# A nanobody against methionine sulfoxide reductase MsrA

The starting design is a nanobody (VHH) modelled against a patch of helices and adjoining loops on peptide methionine sulfoxide reductase MsrA, an enzyme that repairs oxidized methionine.

Target sequence: MEKATFAAGCFWGVQVKFARLDGVISTQVGFTGGHKENPTYEEVCSDETGHAEAVEVTFDPEKISYEQLLDVFWSIGKGVDVGSQYRSAIFYHSEEQKKLAEKSKPPLAVTKIVPASTFWRAEEYHQEYYKKTGRCGC

Starting design: QVQLQESGGGLVQAGGSLRLSCAVSGITVSRLSVYWYRQAPGKQRELVAIISFLGEINYADSAKGRFTISRDNTKNTVYLQMDNLKPEDTAVYYCNALRLTTHYWGQGTQVTVSS

The two are predicted to dock like this:
């Protein structure tokens, strides 16, 4: 099993695109890439924590490749805010992931390719809110 | 070897329609994520539409509601149907395919929308 971490806007919508893929074992939504430890959703919404909304994908590399996950990531190419909690970013877990992410990056993409750091799982209350409403709660 | 060939550009009056084609050779198109970009004179290149290898479709806001991307596996071709064209749609349109971290580009096709 291997992990991949992507930020491409509201993580509820992004999660759906990965969770349906054959070879994806699990997904979780959360916050990463910032400096605030143990952040609440409300703190991230302030844009003062430096965190992005992200999806951590656990996958079986025998069934789906990191390259195929990158293809899905780049297909989510809606306008996302640069530098905000909704920014486009790839958080790599290895030098091979970094190499593949950089190679795959379309010209003019604003996506940051940075090392993975602590992934702070989103609060369970907000996961229930999304299940009920289909919307991000900021 | 993967190759892309674009066609269907031209001159059209405002309000008209064009269908751009991106013909793919060297691989079945269903294994590719295919992107349409455009670049107007003096402007930055911008994304227009995407169809992923898994069939997911996304549009830039400027294209939403007027443009439709589609894939025909029997013709190994991706289309961009452009309806209700406006002078601001004037640009060179490029198709790009992503295959396992490698990008392939067509030559571009000119679309000119007159008022």
């Amino acid at each position: 099993m291997e992990k991949a971490t992507f930020a491409a806007g509201c993580f509820w919508g992004v999660q759906v695109k990965f969770a349906r893929l054959d070879g994806v074992i699990s997904t979780q939504v959360g916050f990463t890439g910032g400096h605030k430890e143990n952040p609440t959703y409300e703190e991230v919404c302030s844009d003062e924590t430096g965190h992005a909304e992200a999806v951590e994908v656990t996958f079986d590399p025998e069934k789906i490749s990191y390259e195929q996950l990158l293809d899905v990531f780049w297909s989510i190419g809606k306008g996302v805010d640069v530098g905000s909690q909704y920014r486009s970013a790839i958080f790599y877990h290895s030098e091979e992931q970094k190499k593949l992410a950089e190679k795959s990056k379309p010209p003019l993409a604003v996506t940051k390719i940075v090392p993975a750091s602590t992934f702070w799982r989103a609060e369970e209350y907000h996961q229930e809110y999304y299940k009920k409403t289909g919307r991000c709660g900021c | 070897q993967v190759q892309l060939q674009e066609s269907g550009g031209g001159l059209v009056q405002a309000g008209g329609s064009l269908r751009l084609s991106c013909a793919v050779s060297g691989i079945t198109v269903s294994r590719l994520s295919v992107y349409w970009y455009r670049q107007a004179p003096g402007k930055q290149r911008e994304l227009v539409a995407i169809i992923s290898f898994l069939g997911e479709i996304n549009y830039a806001d400027s294209a939403k509601g007027r443009f439709t991307i589609s894939r025909d596996n029997t013709k190994n071709t991706v289309y961009l149907q452009m309806d209700n064209l406006k002078p601001e749609d004037t640009a060179v349109y490029y198709c790009n395919a992503l295959r396992l971290t490698t990008h392939y580009w067509g030559q571009g096709t000119q679309v000119t929308v007159s008022s």

All structures and effects on binding described here are computed predictions, not measurements. Residues are numbered sequentially along each chain, without an antibody numbering scheme.

The binder's CDR3 lies across the target helices carrying E67 to W74 and L100 to S104. In CDR2, F53 rests on target D71 and V72, while E56 forms a salt bridge with target K17. Framework residues R45 and W105 meet the target loop at L108 and P107. Each variant below is made from, and compared with, the best design so far, called the parent sequence.

## CDR3 and CDR1 against the helices

Binder L98, in CDR3, packs against target D71 and W74. With L98F, the modelled interface deteriorates sharply. The nanobody can no longer be placed with confidence, so there are no new contacts to interpret, but a rigid aromatic ring may be too bulky here.

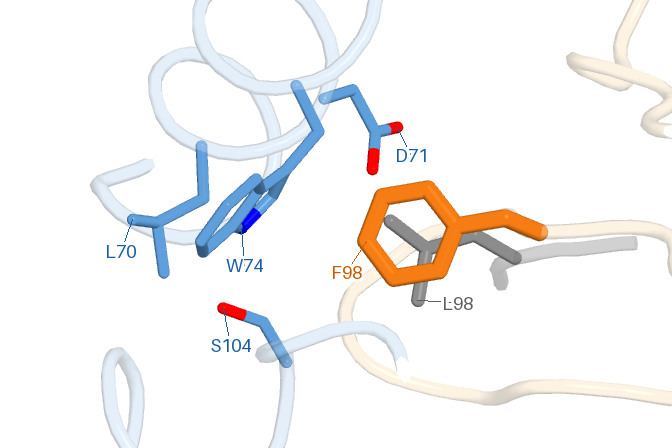
L98F beside target D71, W74 and S104, with the old side chain in gray, the new one in orange and target residues in blue. Throughout, dashed lines are the polar contacts of just the one model drawn; the discussion ignores those that don't recur across predictions.

T101S removes a methyl group from a binder threonine that touches target E67, L100, K103 and S104. The modelled interface is essentially unchanged, and the parent sequence stays. Serine gives up E67 but hydrogen bonds to the backbone of target L100, plausibly an even trade.

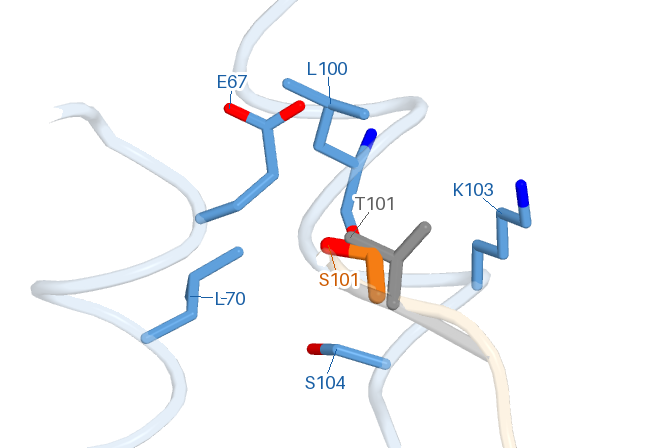
T101S among target E67, L70, L100, K103 and S104.

T101L puts a larger, nonpolar side chain among those same neighbors. This time the modelled interface deteriorates severely, leaving no reliable binding geometry. The space between the helices probably suits a small polar residue better.

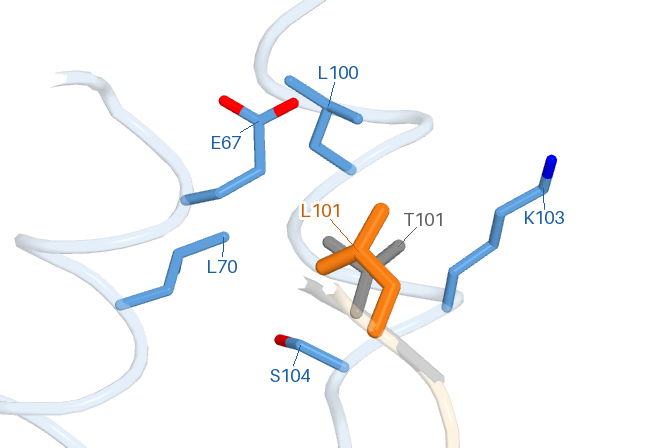
T101L with target E67, L70, L100, K103 and S104.

In CDR1, S33K replaces a serine that only grazes target D71. A large deterioration of the modelled interface follows, and the binder's placement becomes uncertain. Although lysine could in principle pair with the aspartate, its long charged side chain may not fit so close to the helix.

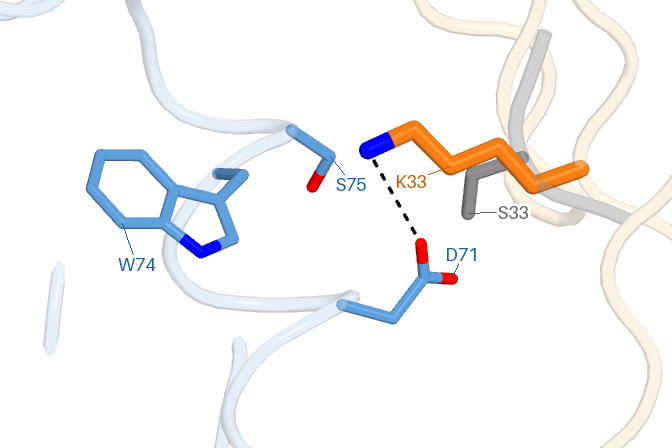
S33K near target D71, W74 and S75.

Binder H103 hydrogen bonds to the backbone of target S104 and lies against S104 and P106. The mutation H103T makes the modelled interface deteriorate greatly. No dependable arrangement emerges, possibly because threonine cannot match the reach or the flat packing surface of the histidine ring.

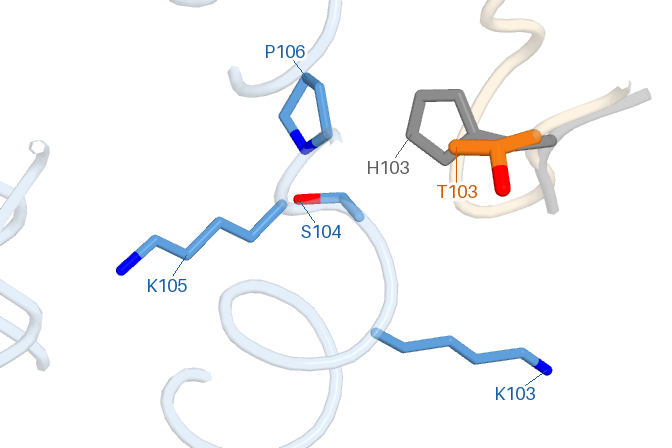
H103T alongside target K103, S104, K105 and P106.

## Around target D71, S75 and the adjoining loop

S52G removes the side chain of a CDR2 serine that is in marginal contact with target S75. The modelled interface improves, and this variant becomes the parent sequence. Glycine hardly touches S75 either, and the changes appear elsewhere. Binder Y35 now meets target P106, while binder Y37 packs against target P107 and hydrogen bonds to its backbone. Binder N58 loses its bond to the target S75 backbone, and binder L98 leaves target D71. Extra room or backbone freedom may let the whole nanobody settle differently.

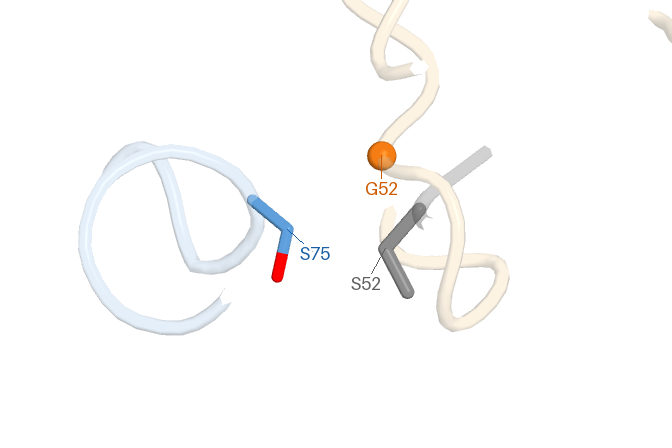
S52G next to target S75.

Binder R99 makes only glancing contact with target D71. When R99M removes its charge, the modelled interface deteriorates. Methionine also just brushes D71. Binder R45 gains contact with target L108, but binder Y37 loses its packing against target P107, as do binder F53 and E56 against target S75. Arginine may help orient the binder through longer-range attraction to this acidic helix.

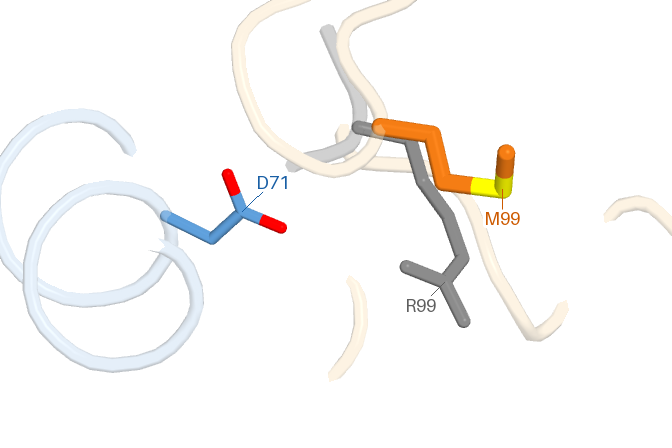
R99M near target D71.

N58Y replaces a CDR2 asparagine that, in the current parent sequence, hydrogen bonds to the backbone of target I76. The result is an improved modelled interface, so the mutation is kept. Tyrosine lies against target K78 and V80, and binder L54 gains contact with target S75. A ring covering valine and the hydrocarbon part of lysine seems to be worth more than the lost hydrogen bond.

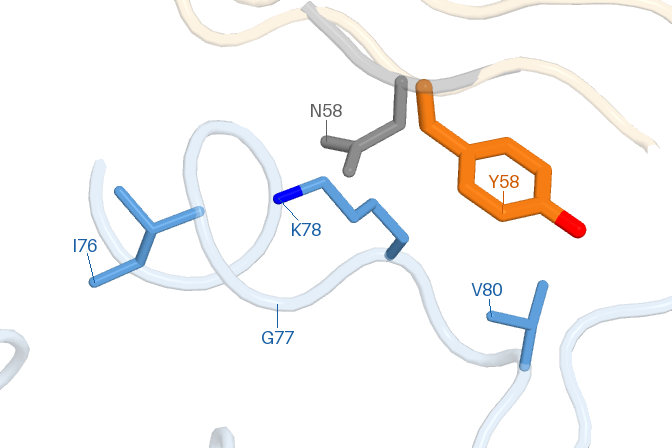
N58Y beside target I76, G77, K78 and V80.

Binder S33 now sits at the edge of contact with target S75. With S33N the modelled interface improves, and asparagine joins the parent sequence. It hydrogen bonds to the backbone of target D71 and packs against S75, while the backbone of binder F53 gains a bond to target S75. A short neutral amide apparently reaches the helix without the length or charge of lysine, although lysine was tried in an earlier parent sequence.

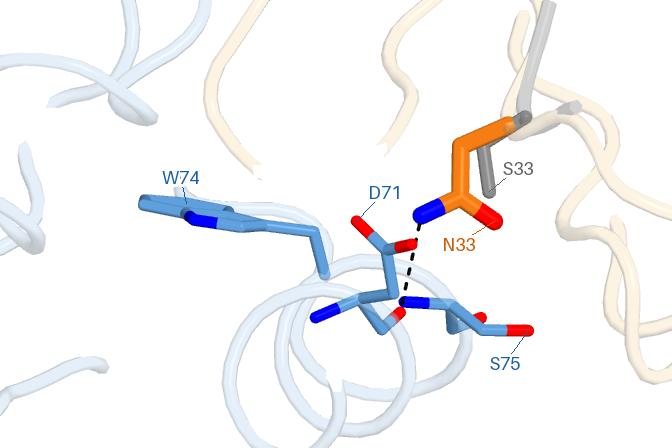
S33N with target D71, W74 and S75.

## Side chains of CDR3 and CDR2

T101L is now made in the updated parent sequence, where the threonine still touches target E67, L100, K103 and S104. The modelled interface deteriorates, though less drastically than before. Leucine keeps the same neighbors, and binder H103 even adds a bond to the backbone of target K103, so the contacts do not explain the loss. A preference for a small hydroxyl-bearing residue would fit both leucine variants and the serine variant.

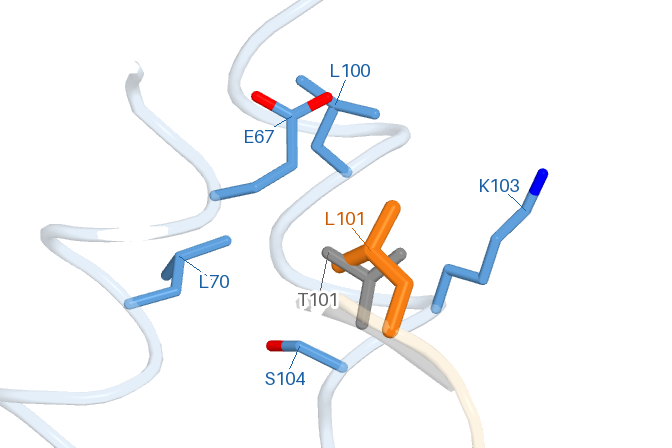
T101L surrounded by target E67, L70, L100, K103 and S104.

G55T adds a side chain where the binder only skims target S75. The modelled interface holds steady, and the mutation is not adopted. Threonine finds no consistent partner, although binder E56 picks up contact with target S75. The new side chain probably faces solvent.

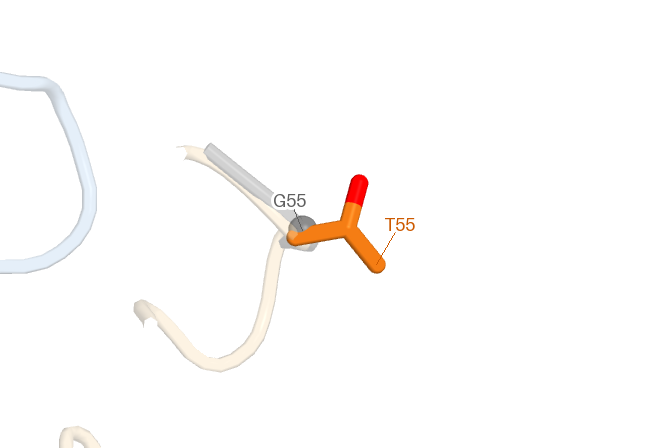
G55T, with no target residue close enough to be drawn.

Binder G52 lies just within reach of target S75 and K78. Introducing a ring with G52Y causes the modelled interface to deteriorate steeply. Tyrosine does contact target W74, S75 and G77, but binder N33 loses its hold on target D71 and S75, and the backbone bond from binder F53 disappears. The ring likely wedges the surfaces apart, which agrees with glycine outperforming serine here. New contacts can cost more than they bring.

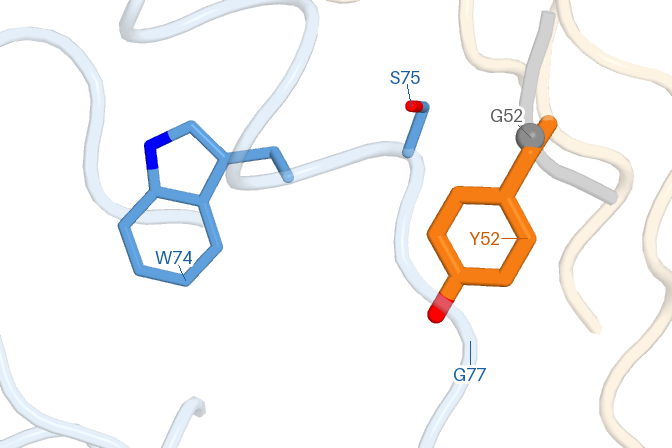
G52Y against target W74, S75 and G77.

Binder F53 covers target D71, V72 and S75 and bonds to S75 through its own backbone. F53M leaves the modelled interface about level, so phenylalanine stays. Methionine retains the backbone bond and the D71 and V72 contacts, while packing against target S75 passes to binder E56. A flexible hydrophobic chain appears able to stand in for the ring.

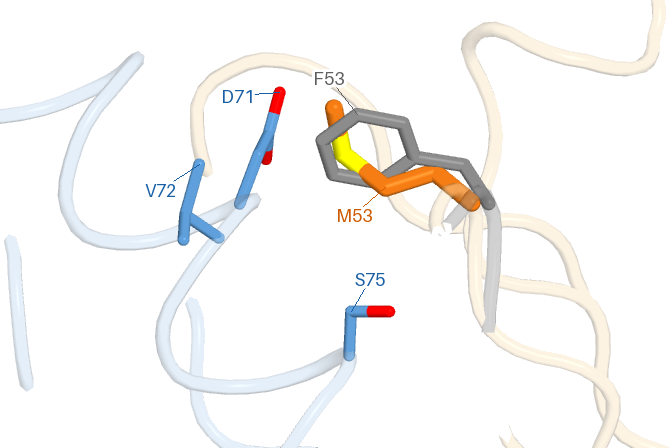
F53M beside target D71, V72 and S75.

## Between target W74 and the proline loop

Y35E changes the CDR1 tyrosine that rests on target P106. Here the modelled interface deteriorates. Glutamate still touches P106, so the difference may lie in the kind of contact: an aromatic face stacks well on proline, whereas a carboxylate is costly to shield from water.

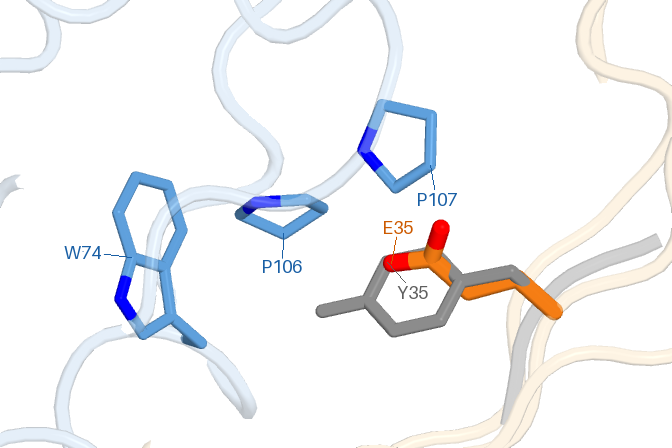
Y35E near target W74, P106 and P107.

Binder L98 now packs against target W74 and S104. With L98K, the modelled interface deteriorates heavily, and no trustworthy placement remains. The likely problem is a charge introduced into a spot that suits a nonpolar side chain.

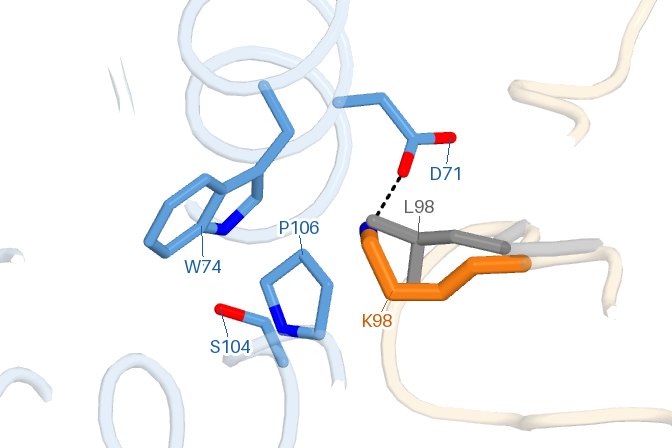
L98K among target D71, W74, S104 and P106.

L98P substitutes proline for the same leucine against target W74 and S104. The deterioration of the modelled interface is again large. Proline only brushes target D71, S104 and P106. Binder H103 shifts its hydrogen bond from the backbone of target S104 to that of K103 and leaves P106, and binder F53 loses its backbone bond. Proline probably both underfills the site and reshapes CDR3.

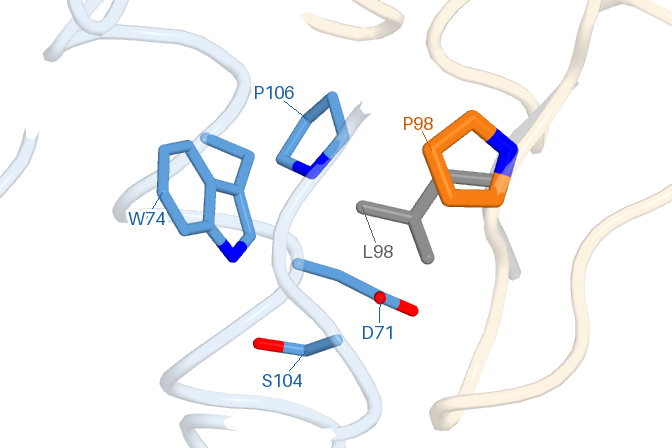
L98P with target D71, W74, S104 and P106.

## The tip of CDR2

Binder L54 touches target S75 and hydrogen bonds to it through its own backbone. L54I makes no appreciable difference to the modelled interface and is not carried forward. Isoleucine preserves both interactions and reaches target K17, while binder E56 gains contact with target S75. The backbone bond may matter more than how the side chain branches.

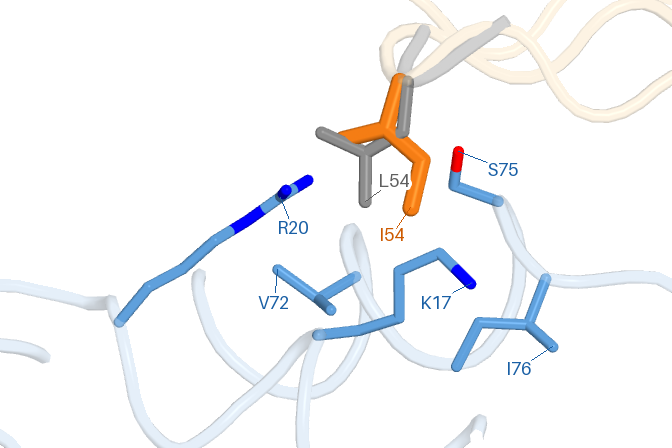
L54I near target K17, R20, V72, S75 and I76.

## The interface as a whole

The best design carries S33N, S52G and N58Y, and its modelled interface is greatly improved over that of the starting design.

Final sequence: QVQLQESGGGLVQAGGSLRLSCAVSGITVSRLNVYWYRQAPGKQRELVAIIGFLGEIYYADSAKGRFTISRDNTKNTVYLQMDNLKPEDTAVYYCNALRLTTHYWGQGTQVTVSS

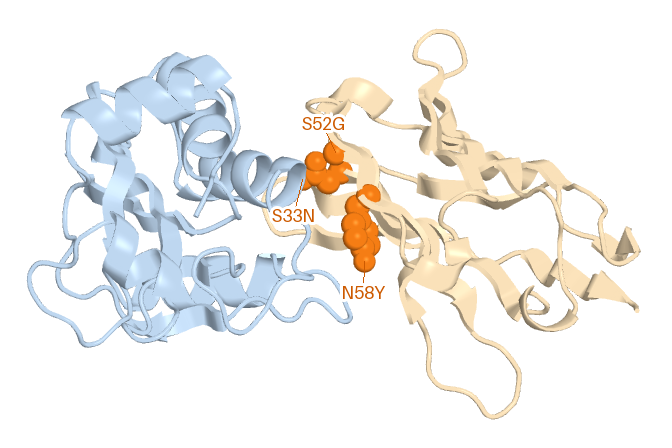
The final complex, with the target in pale blue, the binder in pale orange and the side chains that differ from the start as orange spheres.

The predictions favor a binder that fits closely around target D71, W74 and S75 and hydrogen bonds to the target's backbone. On the binder, this means glycine at 52 and a short amide at 33. CDR3 does best with leucine at 98 against target W74, a small hydroxyl-bearing residue at 101, histidine at 103, and arginine rather than methionine at 99.

On the target's loops the predictions favor aromatic side chains: binder Y58 on target K78 and V80, and binder Y35 on target P106. Binder Y37 and W105 on target P107, and the salt bridge from binder E56 to target K17, are also part of the modelled interface, though no mutation tests them. Binder positions 53 and 54 tolerate the hydrophobic alternatives tried, and 55 accepts threonine.

The changes predicted to weaken binding are added bulk at binder positions 52 and 101, lysine at 33, glutamate at 35, methionine at 99, threonine at 103, and an aromatic ring, a positive charge or proline at 98.